# Nanobody recognition of a viral cyclin N-terminal domain-containing protein

The target was a cyclin N-terminal domain-containing protein from a viral metagenome.

Target sequence: MAYSSVTKFIDYINSISVNEKIIINASNSRVKSLICMHKPQISINDYLRRIFKSEIIDVQNYDAIILHTVNLLHYLKTKGIYLNPYSSHRILSTLIMLSSKIIEEYPHSNWYWSLLCGVSLQDINIMERSMMHLLEHNLHIVISQKQALNIYKSIY

Starting nanobody, numbered sequentially along the chain: QVQLQESGGGLVQAGGSLRLSCAASERLDNVLLMGWFRQGPGKEREFAAAIQVFGPRTYYADSVKGRFTISRDNDKNTVYLQMNSLKPDDTAVYYCAALVPPKSDSPDEPEDYQYWGQGTQVTVSS

Computed backbone of the complex, before any changes:
Amino acid sequence: MAYSSVTKFIDYINSISVNEKIIINASNSRVKSLICMHKPQISINDYLRRIFKSEIIDVQNYDAIILHTVNLLHYLKTKGIYLNPYSSHRILSTLIMLSSKIIEEYPHSNWYWSLLCGVSLQDINIMERSMMHLLEHNLHIVISQKQALNIYKSIY
Amino acid sequence: QVQLQESGGGLVQAGGSLRLSCAASERLDNVLLMGWFRQGPGKEREFAAAIQVFGPRTYYADSVKGRFTISRDNDKNTVYLQMNSLKPDDTAVYYCAALVPPKSDSPDEPEDYQYWGQGTQVTVSS
Repeated sequence: MAYSSVTKFIDYINSISVNEKIIINASNSRVKSLICMHKPQISINDYLRRIFKSEIIDVQNYDAIILHTVNLLHYLKTKGIYLNPYSSHRILSTLIMLSSKIIEEYPHSNWYWSLLCGVSLQDINIMERSMMHLLEHNLHIVISQKQALNIYKSIY
Repeated sequence: QVQLQESGGGLVQAGGSLRLSCAASERLDNVLLMGWFRQGPGKEREFAAAIQVFGPRTYYADSVKGRFTISRDNDKNTVYLQMNSLKPDDTAVYYCAALVPPKSDSPDEPEDYQYWGQGTQVTVSS
């Protein structure tokens, strides 16, 4: 059950990621912290598996966190922010972390997220702050019923 | 179930060096830190050092900073503690431990470590 949800999420992420190397101009300081200077050696598939297998997220909340993360991704797409090999690790880990803070009864601290994500505590805090600004401090972004249903169908 | 096995302890003169090893029997997907704790005669168990599993970050107790170095060999599932400039006060049983997603935000709380080795004696003579 939980393994199936994560596998479907990974498949969805691969289906929407830009496969070609697109040079992302990091002139916007809020986007810069969410882009790696070099392509991470760990694949996004293995990175997402690490996050979920770590049990930093309660398995009962996987579906809700995944759907909320995808909703925020859709919003970022409307702002011209896309997943590619240089952005996917930081964007997805930050969105999953923020989604967990809304959904979990007892969310884990940024310190533990930094240990899991392989970045410094300073970097995870900057990534969080930058993402909150990109989301206009609105983690309850509403998408249309049609968009929500389409996303649900593509995952489940 | 993971088992942790320490080795490398022994008797050494003050100013000397030892290298402790901790081998894990298998990889744990939810382990975030590997650490060393020590318990001297008549003392409570105290933190010595820890290393991040998914990155390069290390942590040290103030009493060992500059003298001890923690490192990992990912291929061997092994963590090392290089102990230099040893003092009689470093005499203790040294325990290896693994931290899983926890209840606190600190690498130095033994209660947050789920898996423990049996310990290895380090004795530093004056």

All structures and outcomes described here were computed rather than measured, and real binding may differ.

## Contacts around the target's Arg50 and Tyr112

The first variant changed the nanobody's phenylalanine 54 to tyrosine and serine 106 to glutamine, and was predicted to be advantageous. In CDR2, Tyr54 lay against the target's Arg50 and Leu116, as phenylalanine had, keeping the ring and adding a hydroxyl. In CDR3, Gln106 only grazed the target's Trp111 and Tyr112, like the serine before it. These unchanged contacts did not explain the gain, and neither replacement could be credited alone. Both were carried forward in the running best.

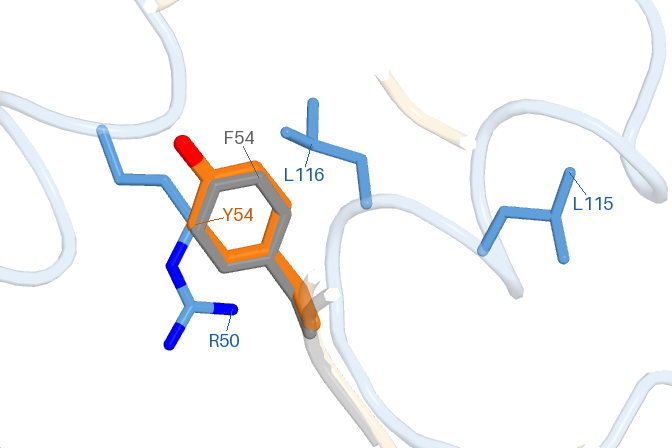
Phenylalanine 54 to tyrosine, with the old side chain in gray, the new one in orange, and the target's Arg50, Leu115 and Leu116 in blue. In every panel, a dashed line is a polar contact in that particular model; the description keeps to bonds found in a majority of the models.

Changing leucine 99 to isoleucine in CDR3 was expected to reduce affinity. Leu99 had rested on the target's Tyr112, whereas the variant could not be placed reliably on the target. The two side chains are equally large and similarly hydrophobic, so isoleucine's branch close to the backbone may have been the difficulty. Leucine stayed.

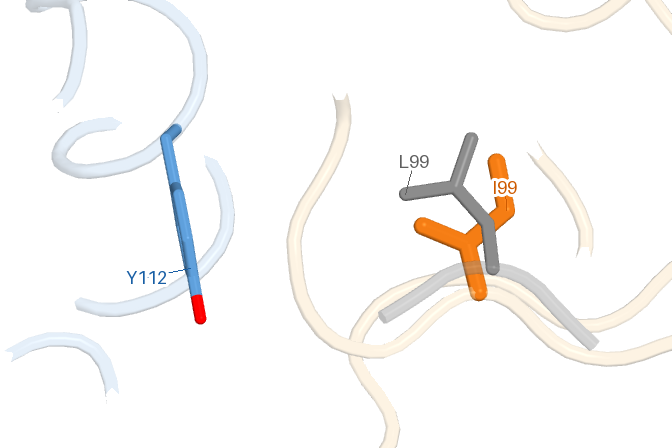
Leucine 99 to isoleucine, beside the target's Tyr112.

A variant combining tyrosine 54 to asparagine with leucine 99 to proline was predicted to be severely damaging, and was set aside. It yielded no trustworthy model of the complex. Asparagine lacks the ring that had covered the target's Arg50 and Leu116, while proline restricts the backbone and has less reach than the leucine that had met Tyr112. Either change could have been responsible.

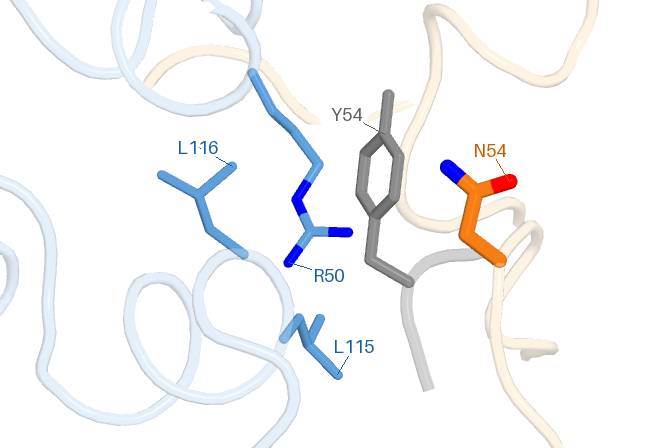
Tyrosine 54 to asparagine, with the target's Arg50, Leu115 and Leu116.

With glutamine 106 changed to isoleucine, the nanobody was expected to be a weaker binder. Gln106 had hardly touched the target's Trp111 and Tyr112, and the variant's binding position was uncertain, so contacts offered little explanation. A branched hydrophobic residue may have suited this part of CDR3 less well than a polar one. Glutamine was retained.

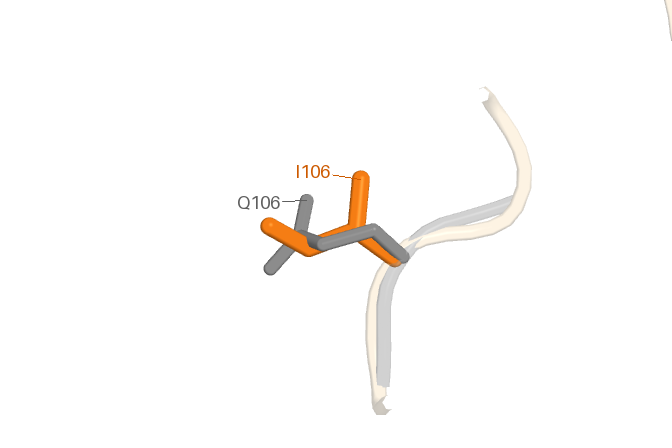
Glutamine 106 to isoleucine, with no target residue near enough to be drawn.

## The surface around the target's Leu115

Replacing glutamine 52 with arginine and aspartate 105 with asparagine was expected to reduce affinity sharply. In CDR2, Gln52 had lain against the target's Leu115 and hydrogen-bonded to its backbone. In CDR3, Asp105 had hydrogen-bonded to the target's Ser109 and touched Trp111. No dependable pose emerged for the variant, and neither replacement was kept. Arginine's length and charge may have fitted poorly, or the loss of aspartate's charge may have mattered.

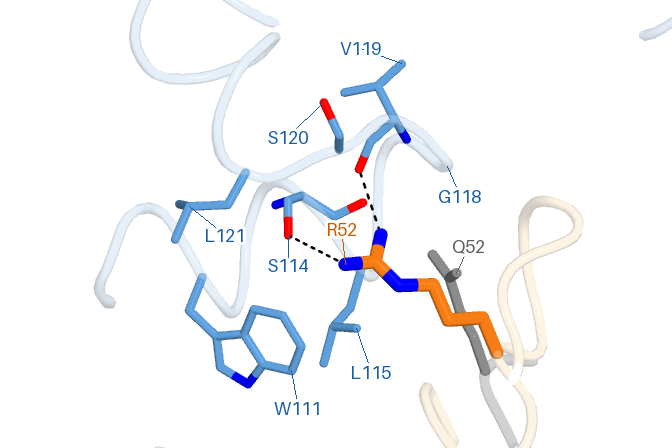
Glutamine 52 to arginine, near the target's Ser114, Leu115, Gly118 and Val119.

The replacement of leucine 33 with histidine in CDR1 was predicted to be highly damaging. Leu33 had nestled against the target's Trp111 and Leu115, and with histidine the complex could not be modelled with confidence. A flat, polar ring was plausibly a poor match for a hydrophobic spot that had accommodated a branched aliphatic chain. The running best was unchanged.

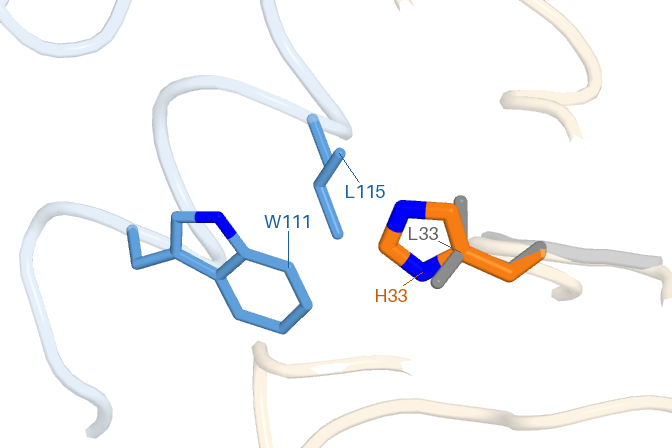
Leucine 33 to histidine, overlaid on the earlier design's pose, with the target's Trp111 and Leu115.

Tyrosine 54 to methionine gave what was expected to be a much weaker binder. The tyrosine's contacts with the target's Arg50 and Leu116 gave way to an uncertain pose. Methionine is hydrophobic but flexible, and offers no broad face to an arginine or leucine side chain. Together with the phenylalanine and asparagine designs, this suggested a preference for an aromatic ring, and Tyr54 remained.

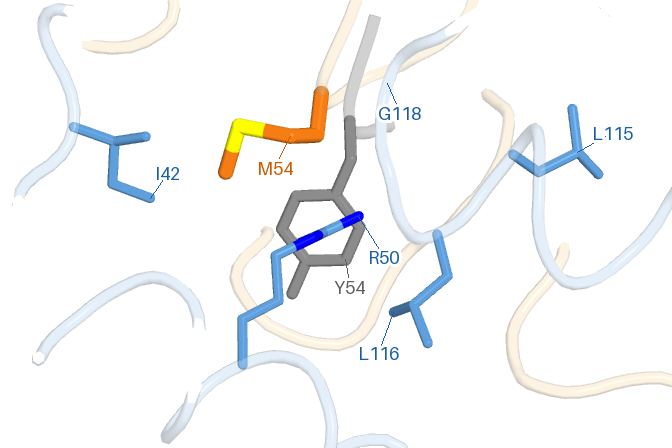
Tyrosine 54 to methionine, with target residues including Arg50, Leu115 and Leu116.

## CDR1 and the target's helices

Changing asparagine 30 to glycine was expected to reduce affinity. Asn30 had leaned on the target's Ser54 and Glu55, whereas glycine only brushed Lys53 and Ser54. The nanobody's neighboring Asp29 gained a salt bridge to the target's Lys53, but this apparently did not make up for the missing side chain or a more flexible loop. The replacement was dropped.

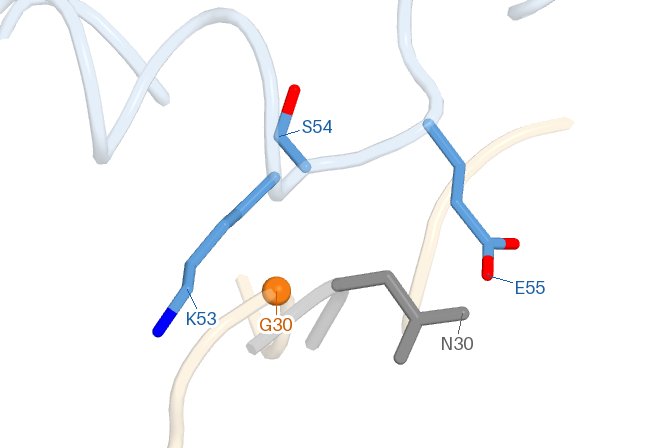
Asparagine 30 to glycine, facing the target's Lys53, Ser54 and Glu55.

A large loss of affinity was expected when leucine 32 became alanine. Leu32 had spanned the target's Tyr112, Leu115 and Leu116, a hydrophobic patch on one helix. The alanine variant had no reliable placement, probably because a methyl group could not fill the same space. Leucine was kept.

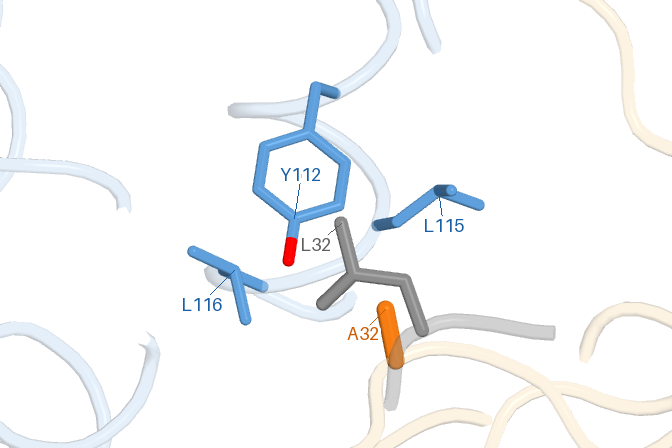
Leucine 32 to alanine, with the target's Tyr112, Leu115 and Leu116.

Leucine 33 to phenylalanine was predicted to be severely damaging and was not adopted. Where leucine had met the target's Trp111 and Leu115, the larger ring left the binding arrangement unresolved. Since phenylalanine is nonpolar, polarity alone seemed unlikely to explain the results at this position. Histidine and phenylalanine both pointed instead to a space shaped for leucine and ill suited to a rigid ring.

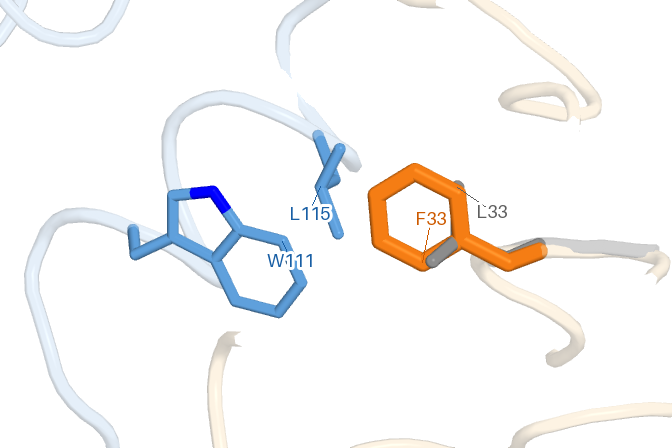
Leucine 33 to phenylalanine, superimposed on the earlier design's pose, beside the target's Trp111 and Leu115.

## CDR2 and the target's loop at Gly118 to Ser120

The replacement of arginine 57 with isoleucine was expected to enhance affinity greatly. Arg57 had hydrogen-bonded to the target's Ser114 side chain and to the backbones of Ser114 and Val119. Ile57 gave up these bonds and settled against Val119 and Ser120. A compact hydrophobic group may have covered this loop at less cost than a long, charged side chain that had to be immobilized and partly stripped of water.

Other contacts shifted too. The nanobody's Gln52 moved its hydrogen bond from the backbone of the target's Leu115 to that of Val119 and gained contact with Gly118, while its Pro101 met the target's Tyr112. In CDR1, Asp29 and Asn30 lost their contacts with the target's Lys53 and Ser54. The gain may therefore have reflected a broader reseating of the nanobody. This variant became the running best.

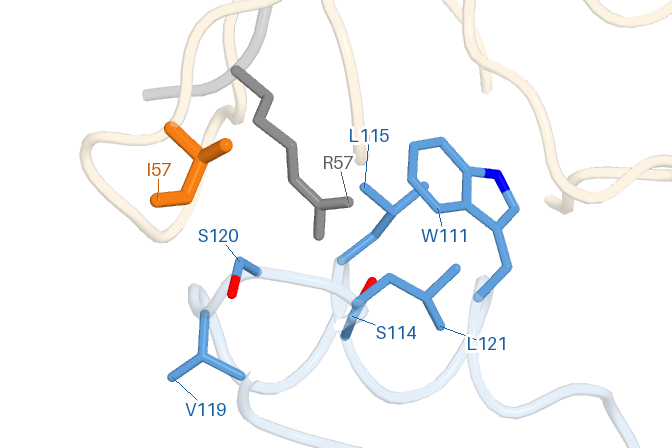
Arginine 57 to isoleucine, with target residues including Ser114, Val119 and Ser120.

Combining leucine 32 to glycine with glutamine 52 to tyrosine was predicted to be highly damaging, and no credible pose was obtained. Glycine removed the side chain that had covered the target's Tyr112, Leu115 and Leu116. Tyrosine put a bulky ring where glutamine had fitted against Leu115 and Gly118 and bonded to the Val119 backbone. The two effects could not be separated, and both replacements were discarded.

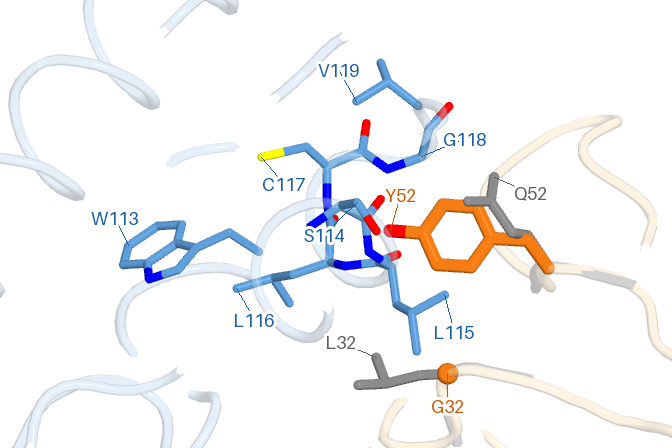
Glutamine 52 to tyrosine and leucine 32 to glycine, laid onto the earlier design's pose, with target residues including Leu115, Leu116, Gly118 and Val119.

The variant carrying glutamine 52 to alanine and aspartate 105 to alanine was expected to be a far weaker binder. Ala52 scarcely reached the target's Leu115, and both the Gly118 contact and the hydrogen bond to Val119 disappeared. Ala105 still touched the target's Trp111, as aspartate had, although the nanobody's Pro102 no longer did. The visible losses lay mostly at position 52, but a contribution from position 105 could not be excluded. The running best stood.

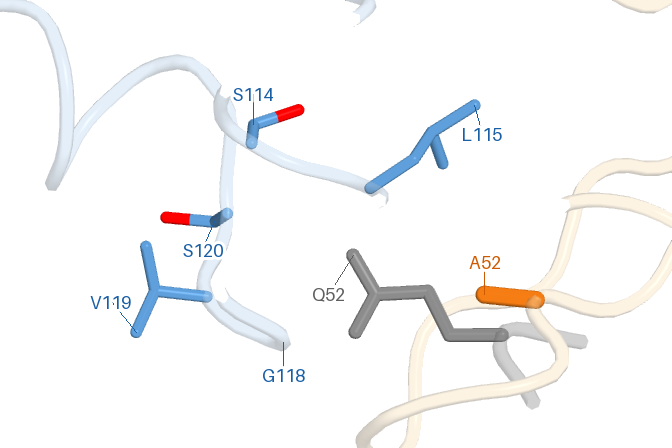
Glutamine 52 to alanine, with the target's Leu115, Gly118 and Val119.

Leucine 32 to threonine, together with glycine 55 to glutamate, was expected to reduce affinity. The shorter, more polar Thr32 kept contact with the target's Leu115 but lost Tyr112 and Leu116. In CDR2, Glu55 pressed against the target's Gly118, which glycine had only skimmed, while the nanobody's Gln52 lost that contact. The result fitted a need for hydrophobic bulk at position 32, though glutamate may have shared the blame. Neither replacement was retained.

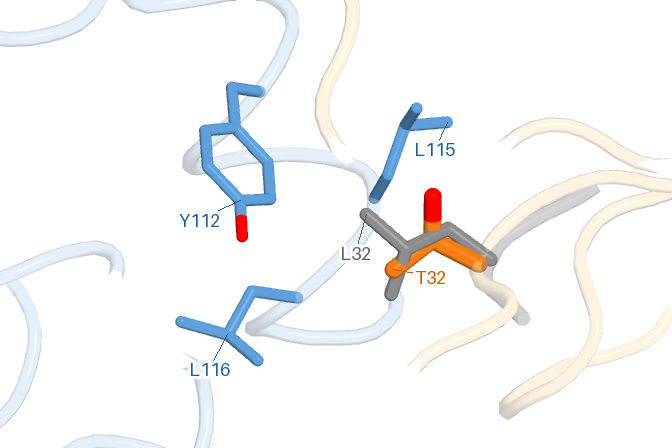
Leucine 32 to threonine, opposite the target's Tyr112, Leu115 and Leu116.

## The face formed by the target's Trp111 and Tyr112

Changing proline 101 to lysine in CDR3 was predicted to be advantageous. Pro101 had rested against the target's Tyr112, whereas Lys101 made only glancing contact with it, so direct interactions did not account for the gain. Releasing proline's backbone constraint may have helped the loop, or lysine may have suited a position open to water. Lys101 was carried into the running best.

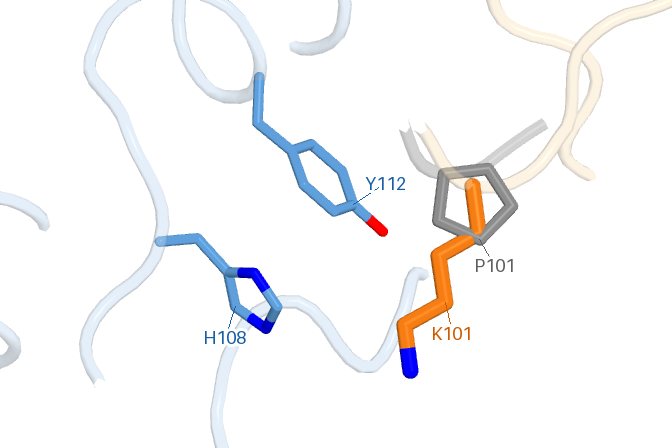
Proline 101 to lysine, near the target's His108 and Tyr112.

At the next position, proline 102 to leucine produced what was expected to be a weaker binder. Both side chains lay against the target's Trp111 and Tyr112, leaving no lost contact to explain the result. Proline rings often sit well against aromatic faces, and this one may also have held CDR3 in a useful shape. Pro102 stayed.

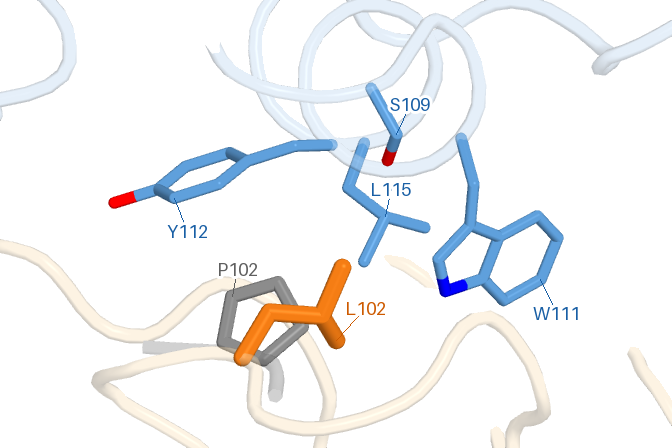
Proline 102 to leucine, with target residues including Trp111 and Tyr112.

Tyrosine 59 to isoleucine in CDR2 was predicted to be damaging. Ile59 still touched the target's Trp111, as tyrosine had, but the nanobody's Leu33 lost contact with the target's Leu115, and its Ile57 with Val119. The broad ring may have helped to seat the nanobody so that these other residues reached their partners. Tyrosine was kept.

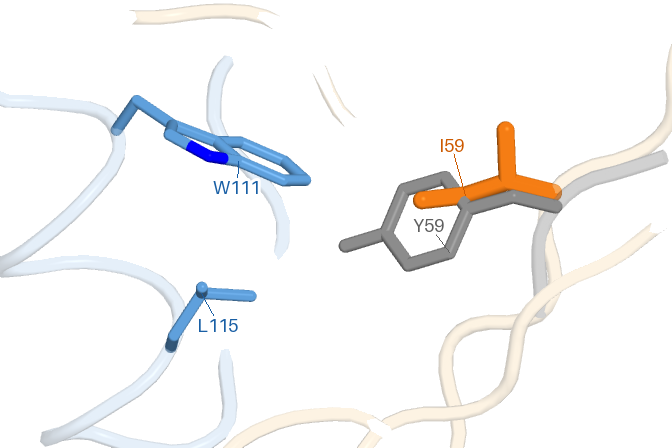
Tyrosine 59 to isoleucine, with the target's Trp111 and Leu115.

Replacing serine 104 with methionine in CDR3 was predicted to be tolerated, with essentially no change in affinity. Each residue made only marginal contact with the target's Trp111, and the nanobody's Pro102 lost its contact with that tryptophan at no evident cost. The longer side chain apparently found no useful surface, and the running best kept serine.

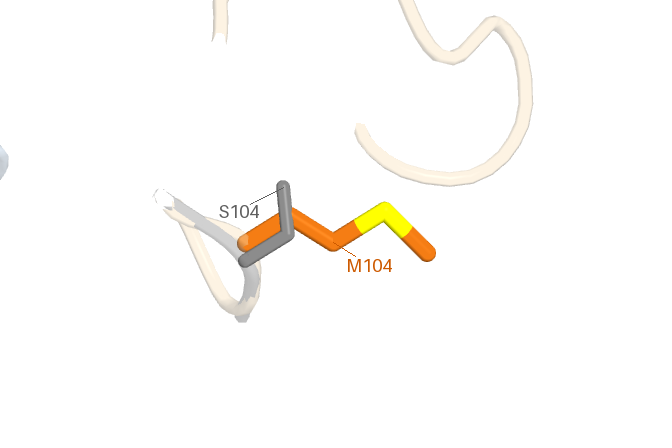
Serine 104 to methionine, with no target residue close enough to be shown.

## The overall best design and the target's preferences

The overall best design carried Tyr54, Ile57, Lys101 and Gln106. It had a confidently modelled interface and was expected to be a much stronger binder than the starting nanobody.

Final sequence: QVQLQESGGGLVQAGGSLRLSCAASERLDNVLLMGWFRQGPGKEREFAAAIQVYGPITYYADSVKGRFTISRDNDKNTVYLQMNSLKPDDTAVYYCAALVKPKSDQPDEPEDYQYWGQGTQVTVSS

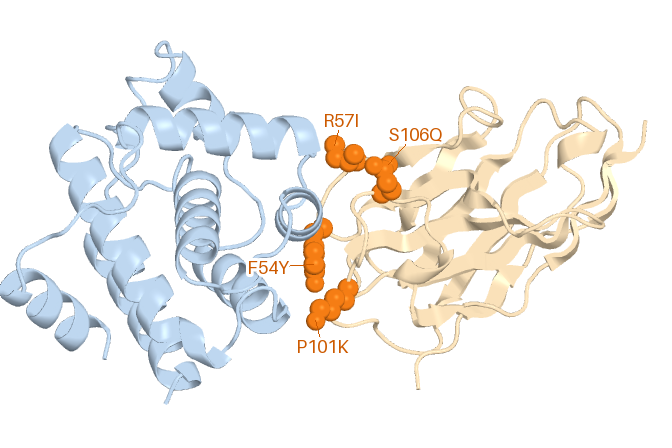
The final complex, with the target in pale blue, the nanobody in pale orange, and side chains that differ from the start as orange spheres.

The predictions favored close, largely hydrophobic coverage of the target's Trp111, Tyr112, Leu115 and Leu116. In CDR1, this meant leucine at position 32 to span the helical patch and leucine at 33 against Leu115. In CDR2, it meant aromatic rings at 54, against the target's Arg50 and Leu116, and at 59, against Trp111.

At the target's adjoining loop, the models favored isoleucine over arginine at nanobody position 57, despite the hydrogen bonds surrendered. Gln52 supplied a hydrogen bond to the target's Val119 backbone, and every variant that replaced it fared much worse, though each carried a second change. In CDR3, Pro102 and Pro107 lay against the target's Trp111, as did Asp105, which also hydrogen-bonded to Ser109. At the margins, lysine was preferred to proline at 101 and glutamine to isoleucine at 106, while 104 accepted serine or methionine.

The predictions argued against shrinking Leu32, placing a ring at 33, removing the rings at 54 or 59, or exchanging Asn30 for glycine. Even the hydrophobic replacements of Leu99 with isoleucine and Pro102 with leucine were disfavored, suggesting that this target asked for the right shape at each position as well as the right chemistry.